# Substitutions in a minibinder against a PadR family regulator

Our starting design is a 93-residue, three-helix minibinder that sits against the helices and tail of a DNA-binding PadR family transcriptional regulator from Streptosporangiales.

Target: MTDQMLSVLSVLLVCAGSEKGRYGQAIAAATALRTGTVYPILIRFERAGWVTSRWEERDDPSESRDSGALRKYYKLTPEGRERARDALTRREEELAKAVSSLRLVLPPGSVLGQ

Starting design: DEEEAIREVSERLQRYVKGGSPHIAKEFLKHYRERIEELKKEAKEKGIENSEKFKRYIERLERLAKEMQEELDEIEEKIRERMKREEEEEEEQ

Predicted starting complex, target first:
């Protein structure tokens, strides 16, 4: 799992309480990734069954758009939510181990009685 | 040695920032700060917390943490600005 993939999962997990989900450009904005990076990741997640997508519904007469372009919204499935939590937990454990493996130790020659 | 460790921390944080992973950068920085506090506890247990060498070492580690936090805060501000623009566009539709 790449860092970019984890970033997309993190945003989707934060938004998991939203019934509507998030559209692709909003995910790109929230991750600070280009849409050209985000959309292939979302397609991969959708093929894996971790994400579902749906087109925006235009039944609300109060909505107005000059282009008529519909937004595609993405939401974690129940399996995707579980997988996202597992991946982020594993990454956090790896980061903790990475910090522990750094040689952040007391300086040599720091001896009692100097 | 301590210079190598500090360089490795800086390089890892820069990679997370470059890769568009502010969440991962935040988690790494959190663990880095926890390690600094562990070092302070170890120094106190060994009676060297007032050593000039230890004080300088900790100051360097904390300075790096502060610098990285400032970079992360700047990135998060830019993200908030982008998200605000996306919300304004959504409301106009």
């Amino acid at each position: 799992m790449t860092d970019q993939m984890l970033s997309v999962l993190s945003v989707l997990l934060v938004c998991a309480g939203s019934e509507k989900g998030r559209y692709g450009q909003a995910i790109a904005a929230a991750t600070a990734l280009r849409t050209g990076t985000v959309y292939p990741i979302l397609i991969r997640f959708e093929r894996a069954g971790w994400v579902t997508s749906r087109w925006e519904e235009r039944d609300d007469p109060s909505e107005s758009r000059d282009s008529g372009a519909l937004r595609k919204y993405y939401k974690l499935t129940p399996e995707g939510r579980e997988r996202a939590r597992d991946a982020l937990t594993r990454r956090e454990e790896e980061l903790a181990k990475a910090v522990s493996s750094l040689r952040l130790v007391l300086p040599p020659g720091s001896v009692l009685g100097q | 040695d301590e210079e190598e460790a500090i360089r490795e921390v800086s390089e890892r944080l820069q990679r997370y920032v470059k890769g568009g992973s502010p969440h991962i950068a935040k988690e790494f920085l959190k663990h880095y700060r926890e390690r600094i506090e562990e070092l302070k506890k170890e120094a106190k247990e060994k009676g060297i917390e007032n050593s000039e060498k230890f004080k300088r070492y900790i100051e360097r580690l904390e300075r790096l943490a502060k610098e990285m936090q400032e970079e992360l805060d700047e990135i998060e501000e830019k993200i908030r600005e982008r998200m605000k623009r996306e919300e304004e566009e959504e409301e106009e539709q």

All structures and binding effects here are computed rather than measured, and may be mistaken.

Binder helices 1 and 2 cover the target's hydrophobic L95, V99 and L102. Helices 2 and 3 meet the target's tail around L104 to P107, and the far end of helix 3 reaches target K20, Y23 and A30. Substitutions always name binder residues.

## S21N and F28I

Q: What happens to binding with S21N and F28I?

A: It likely goes down. Binder S21 hydrogen-bonds to target S7, and F28 rests on target L95 and V99. The variant cannot be placed reliably, and neither substitution can be singled out.

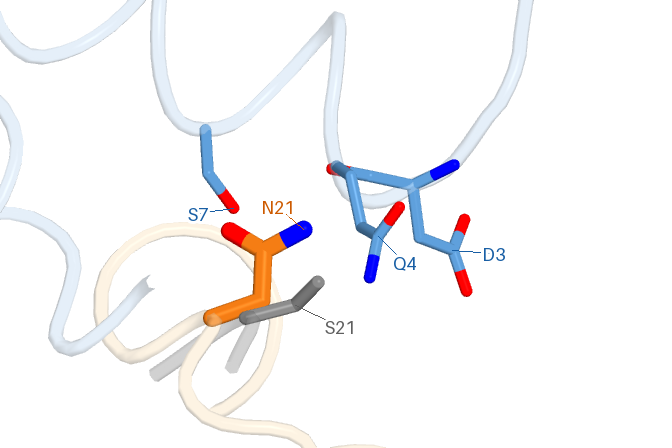
S21N, overlaid on the earlier pose, near target D3, Q4 and S7, with the old side chain gray, the new orange and target residues blue. Each close-up shows one of several predicted models, with close polar atoms joined by dashes; only those that persist from model to model count as bonds in the text.

## A43L

Q: True or false: A43L would favor binding.

A: False; predicted binding weakens. In helix 2, A43 only grazes target L106. Leucine may be too bulky here, though the variant's placement is uncertain.

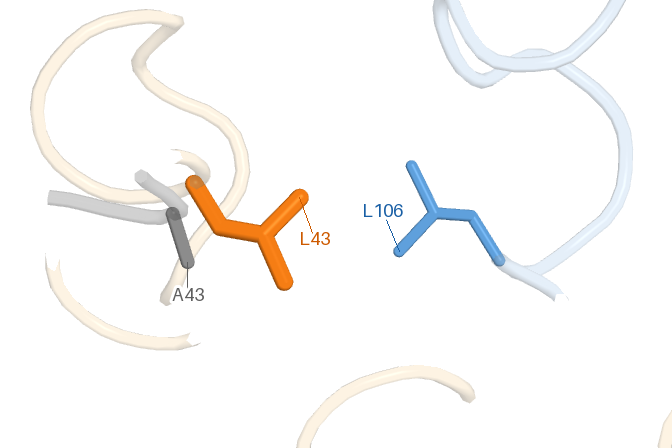
A43L beside target L106.

## R35K

Q: Would R35K make a stronger or weaker binder?

A: Stronger, by prediction, and we keep it. Both helix 2 side chains touch target V99, but lysine moves the other packing contact and a backbone hydrogen bond from target L104 to L102. Binder F28 also gains target A98, and binder E42 gains target L104, so the benefit may be spread out.

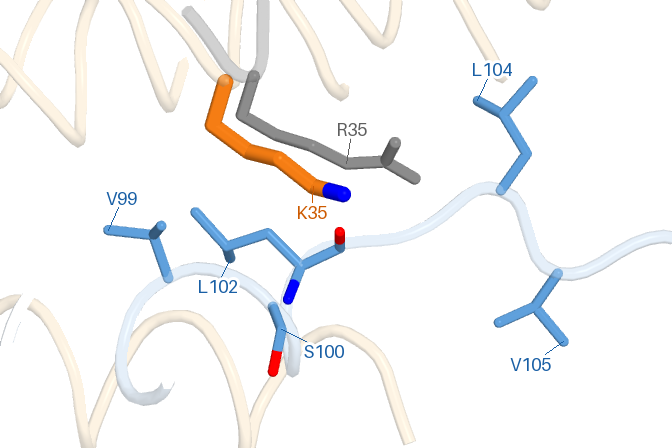
R35K among target V99, L102 and L104.

## Y16F

Q: In what direction, if any, would Y16F move binding?

A: Downward, as modelled. With or without its hydroxyl, this helix 1 ring touches target D3 and L95. Binder H31, however, loses target A96 and V99, suggesting an indirect cost.

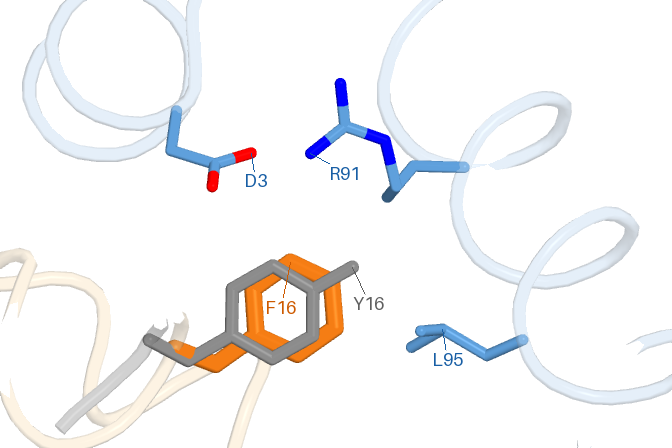
Y16F near target D3, R91 and L95.

## Y32F

Q: What happens to binding in the Y32F variant?

A: It is predicted to fall. Y32, in helix 2, lies against target V99 and L102. Its hydroxyl may matter, but without a dependable pose for the variant, the contacts cannot say why.

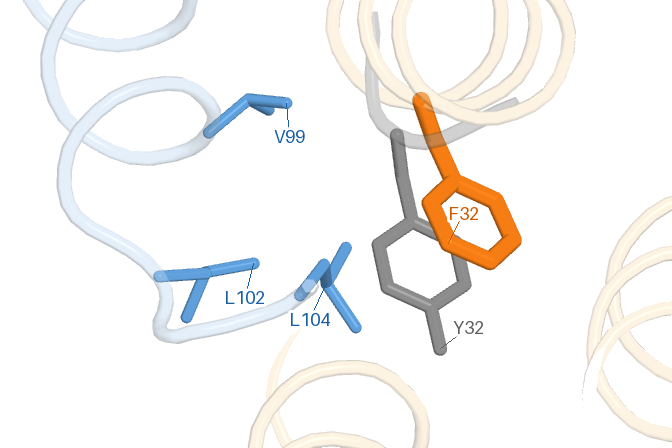
Y32F beside target V99 and L102.

## E27I

Q: True or false: relative to the best design so far, E27I would favor binding.

A: True, as computed, and it carries forward. E27 in helix 2 puts a negative charge near the target's equally negative E92. Isoleucine instead nestles against target E92 and L95, plausibly replacing repulsion with hydrophobic contact.

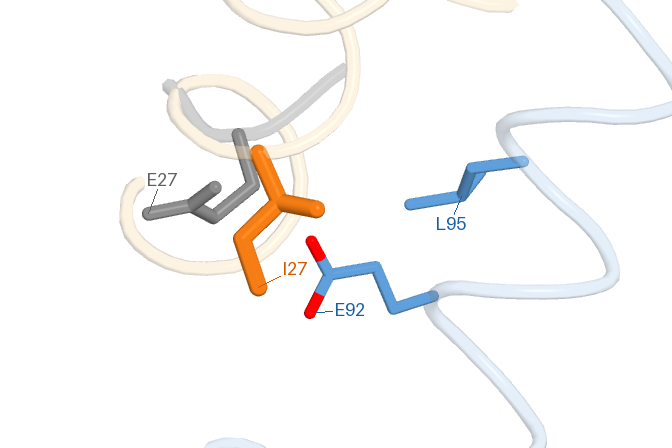
E27I beside target E92 and L95.

## Y16F, E34K, K55R and E76F

Q: With Y16F, E34K, K55R and E76F, is the binder stronger or weaker?

A: Stronger, in the prediction, so all four stay. F16 keeps tyrosine's contact with target L95, while positions 34, 55 and 76 have no lasting target contact before or after. Binder F28 loses target A98. These contacts do not explain the gain, and Y16F alone fared worse earlier.

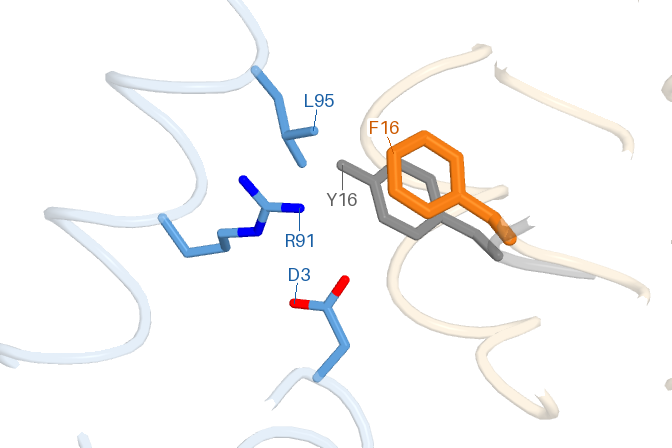
Y16F with target D3, R91 and L95.

## G20H and I27H

Q: Which way, if any, would G20H and I27H move binding?

A: Sharply downward, by prediction. Loop residue G20 skims target T31 and L33, while I27 covers target E92 and L95. Histidines could crowd the loop or spoil that packing, but no trustworthy pose emerges.

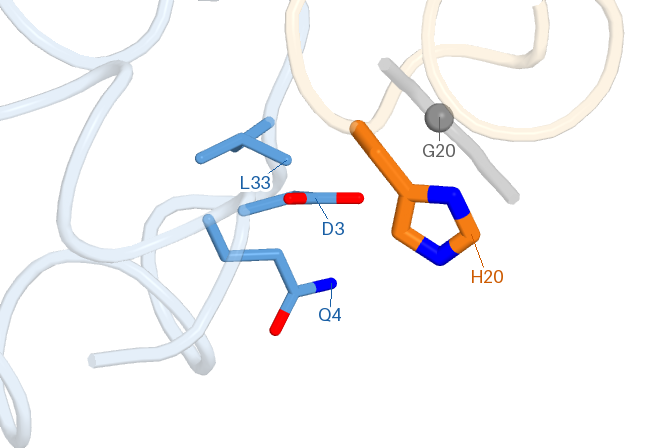
G20H near target D3, Q4 and L33.

## K46R, F54V, I79V and Q93A

Q: What happens to binding with K46R, F54V, I79V and Q93A?

A: Predicted binding drops. In helix 3, V54 only brushes target L106, where phenylalanine packed, and V79 trades target A30 for A29. Position 46 remains marginal, and 93 loses its faint contacts. Smaller side chains may fill the interface less well, though the whole pose also shifts.

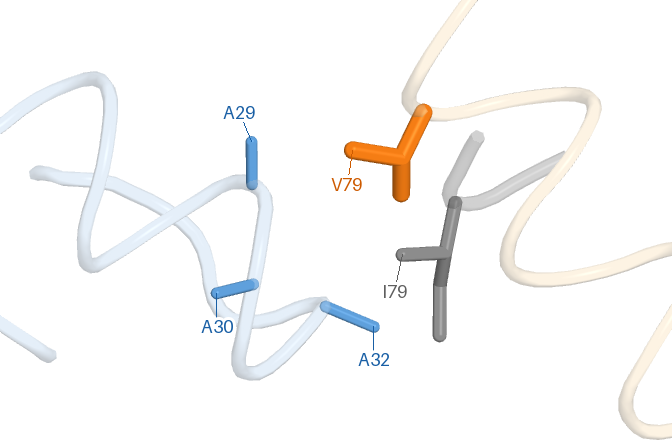
I79V beside target A29, A30 and A32.

## F16Y, F28H, K30A and E86F

Q: True or false: F16Y, F28H, K30A and E86F together would favor binding.

A: False; computed binding is far weaker. Y16 adds target D3, but H28 loses target V99, A30 gives up a salt bridge to target E92, and F86 touches target Y23 without glutamate's hydrogen bonds. The binder shifts, and any of these losses could contribute.

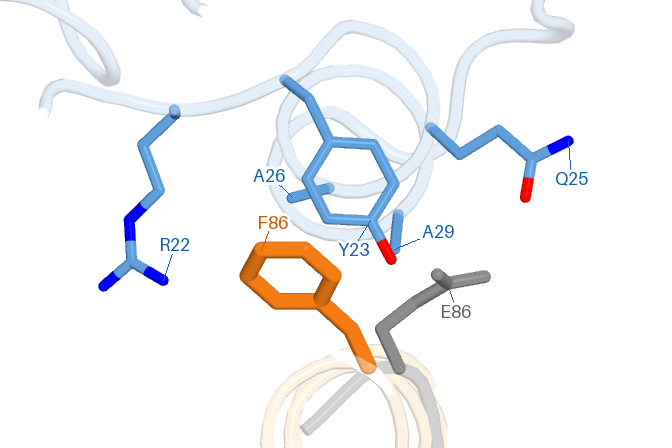
E86F near target Y23, Q25 and A26.

## I24L

Q: Would you call the I24L design stronger or weaker?

A: Much weaker, as modelled. Early in helix 2, leucine retains target D3 and L95 and adds R91, but binder F28 comes off target L95. Simply moving a side chain's branch point seems to disturb a neighbor's packing.

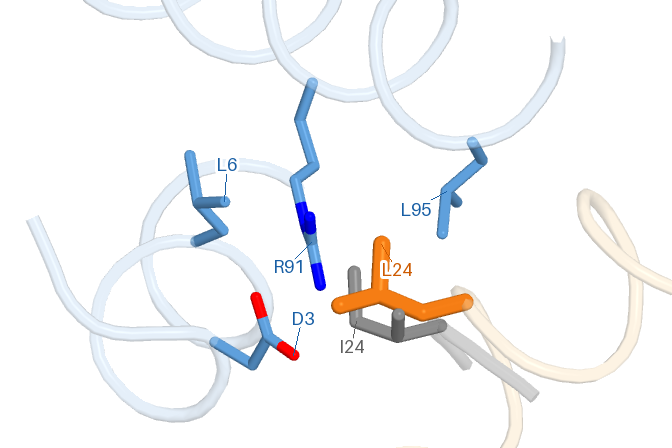
I24L among target D3, R91 and L95.

## S21L and K35R

Q: In what direction, if any, would S21L and K35R move binding?

A: Upward, by prediction, and both join the best design so far. In the loop, L21 settles against target D3 and Q4, which serine hardly reached. R35 keeps target V99 and exchanges target L104 for L102, hydrogen-bonding to its backbone. Lysine gained that same bond earlier, so the bond may matter more than which residue supplies it, although neither substitution is isolated here.

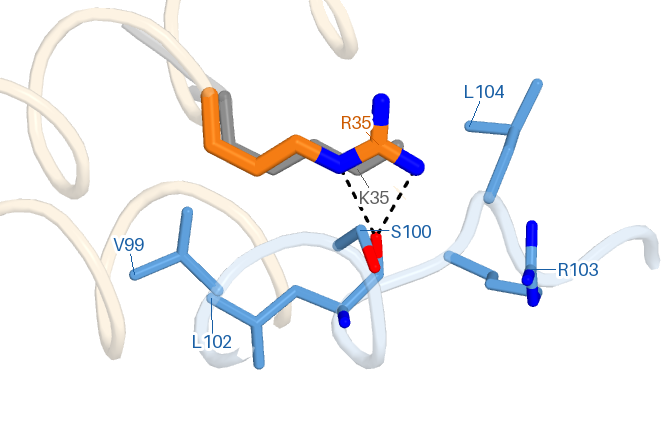
K35R among target V99, L102 and L104.

## M83Q

Q: What happens to binding in the M83Q variant?

A: It is expected to decline. M83 in helix 3 spans target A29 and A30, whereas glutamine reaches only A30. A polar amide probably suits these alanines less well.

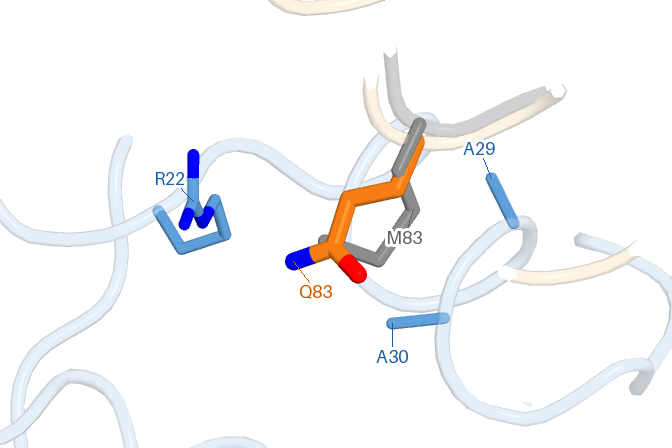
M83Q beside target A29 and A30.

## I27K and A43Y

Q: True or false: I27K with A43Y would favor binding.

A: False; predicted binding falls steeply. Despite its positive charge, K27 scarcely meets target E92 and L95, where isoleucine packed. Y43 exchanges a glancing contact with target L104 for others along V105 to P107. Lost packing, added bulk or both may be responsible.

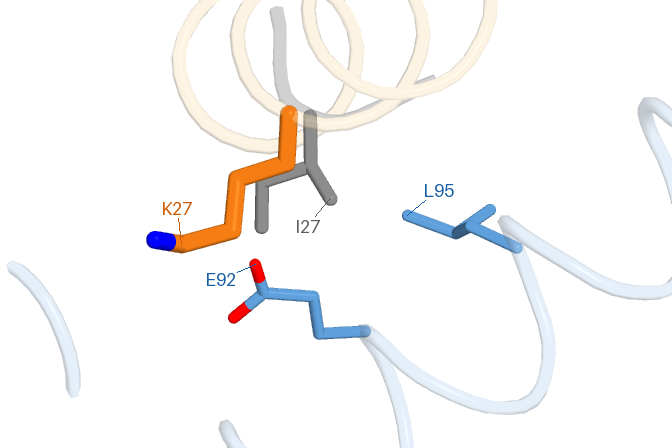
I27K beside target E92 and L95.

## A43S

Q: Would A43S give a stronger or weaker binder?

A: Neither; the prediction is comparable, and alanine stays. Both side chains just graze target L104. Taken with leucine and tyrosine, this suggests that small size matters most here.

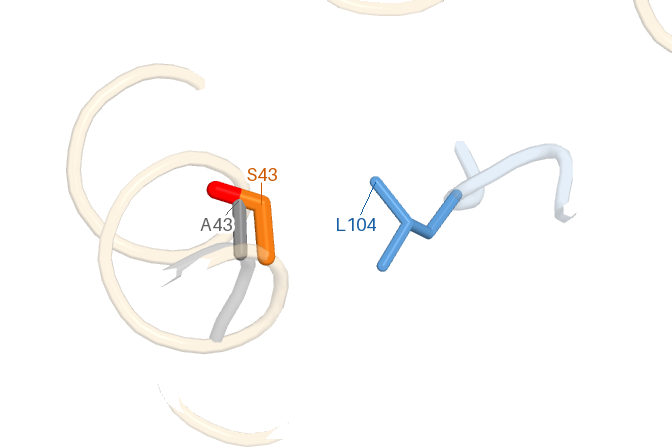
A43S beside target L104.

## F54V

Q: Which way, if any, would F54V move binding?

A: Downward, as computed. F54 rests on target L104, while valine meets target P107 instead, and binder Y32 loses target L102. The large ring may help seat the target's tail.

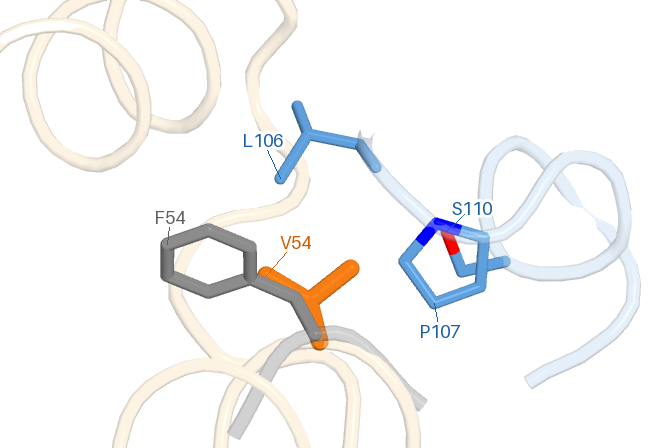
F54V near target L106, P107 and S110, with the old binder overlaid on the new pose.

## Y32S, R35H, Y57Q and E86L

Q: What happens to binding with Y32S, R35H, Y57Q and E86L?

A: It is predicted to fall a long way. S32 loses packing against target L102, and positions 35, 57 and 86 lose hydrogen bonds to target L102, R103 and Y23, respectively. The pose shifts, and a new bond from Q57 to target S110 apparently cannot compensate.

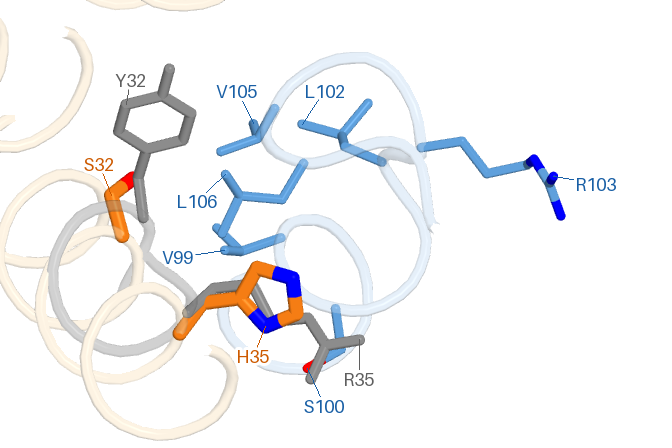
R35H and Y32S near target V99, S100 and L102.

## L39M and I48A

Q: True or false: L39M with I48A would favor binding.

A: False; modelled binding is much weaker. L39 in helix 2 lies along target L102 to L104, whereas methionine meets L104 and V105. In the following loop, A48 trades isoleucine's hold on target L104 and L106 for S110. Together they probably loosen the grip on the tail's leucines.

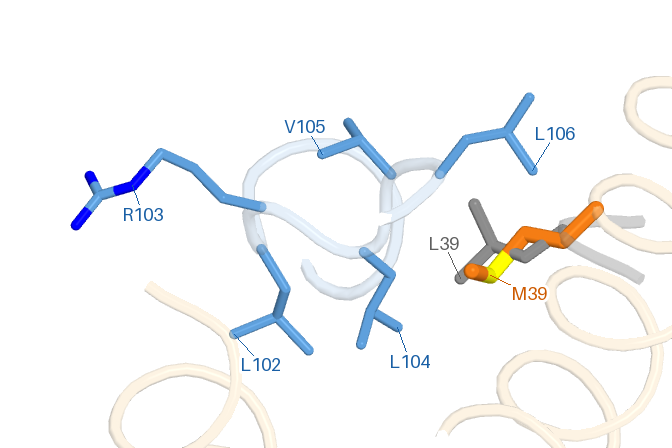
L39M along target L102 to L106.

## P22K

Q: If P22K were made, would the binder be stronger or weaker?

A: Far weaker, by prediction. P22 begins helix 2 against target A32, while lysine only skims target A30 and T31. Binder H23 also loses its hydrogen bond to the backbone of target A30, so proline's rigidity may position its neighbor.

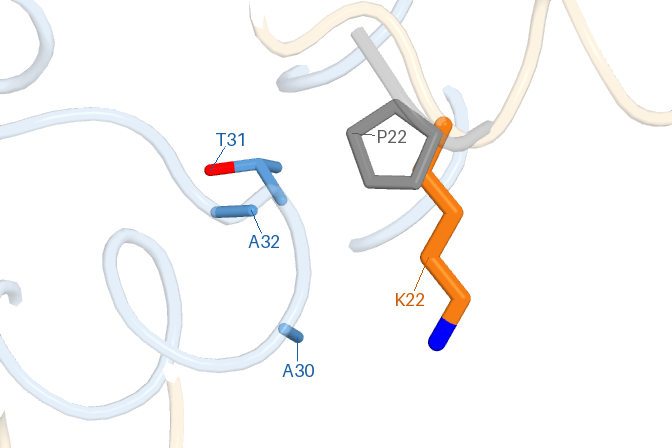
P22K near target A30, T31 and A32.

## What this target wants

The best design overall carries Y16F, S21L, E27I, E34K, K55R and E76F, with R35 restored. It is predicted to bind far better than the start, through a confidently modelled interface.

Final design: DEEEAIREVSERLQRFVKGGLPHIAKIFLKHYRKRIEELKKEAKEKGIENSEKFRRYIERLERLAKEMQEELDEIFEKIRERMKREEEEEEEQ

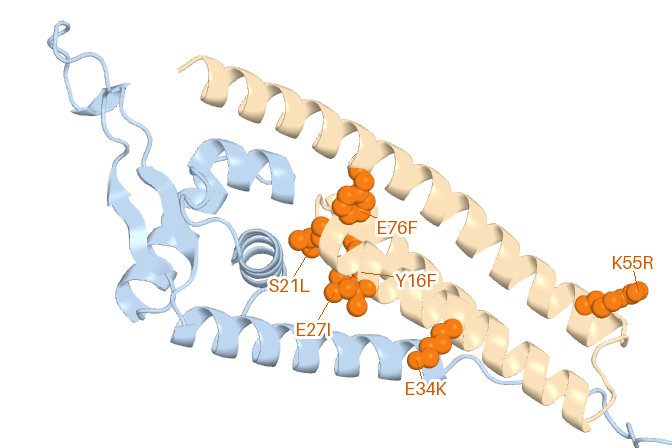
The final complex, with the target pale blue, the binder pale orange and side chains that differ from the start as orange spheres.

The predictions favor hydrophobic cover for target L95 and V99, supplied by binder F16, I27 and F28, with binder K30 and H31 as polar partners for target E92. Along the target's tail, they favor substantial side chains at binder Y32, L39, I48 and F54, and hydrogen bonds to the target backbone from binder R35 and Y57.

Around target A29 to A32, they favor nonpolar binder P22, I79 and M83. Nearby, binder E86 hydrogen-bonds to target Y23, and binder E90 pairs with target K20. Several of these preferences rest only on grouped substitutions or modelled contacts.

Single substitutions give the clearest advice on what to avoid in the binder: the predictions disfavor glutamate at 27, bulk at 43, lysine at 22, a small side chain at 54, a polar amide at 83, and even the conservative-looking I24L and Y32F.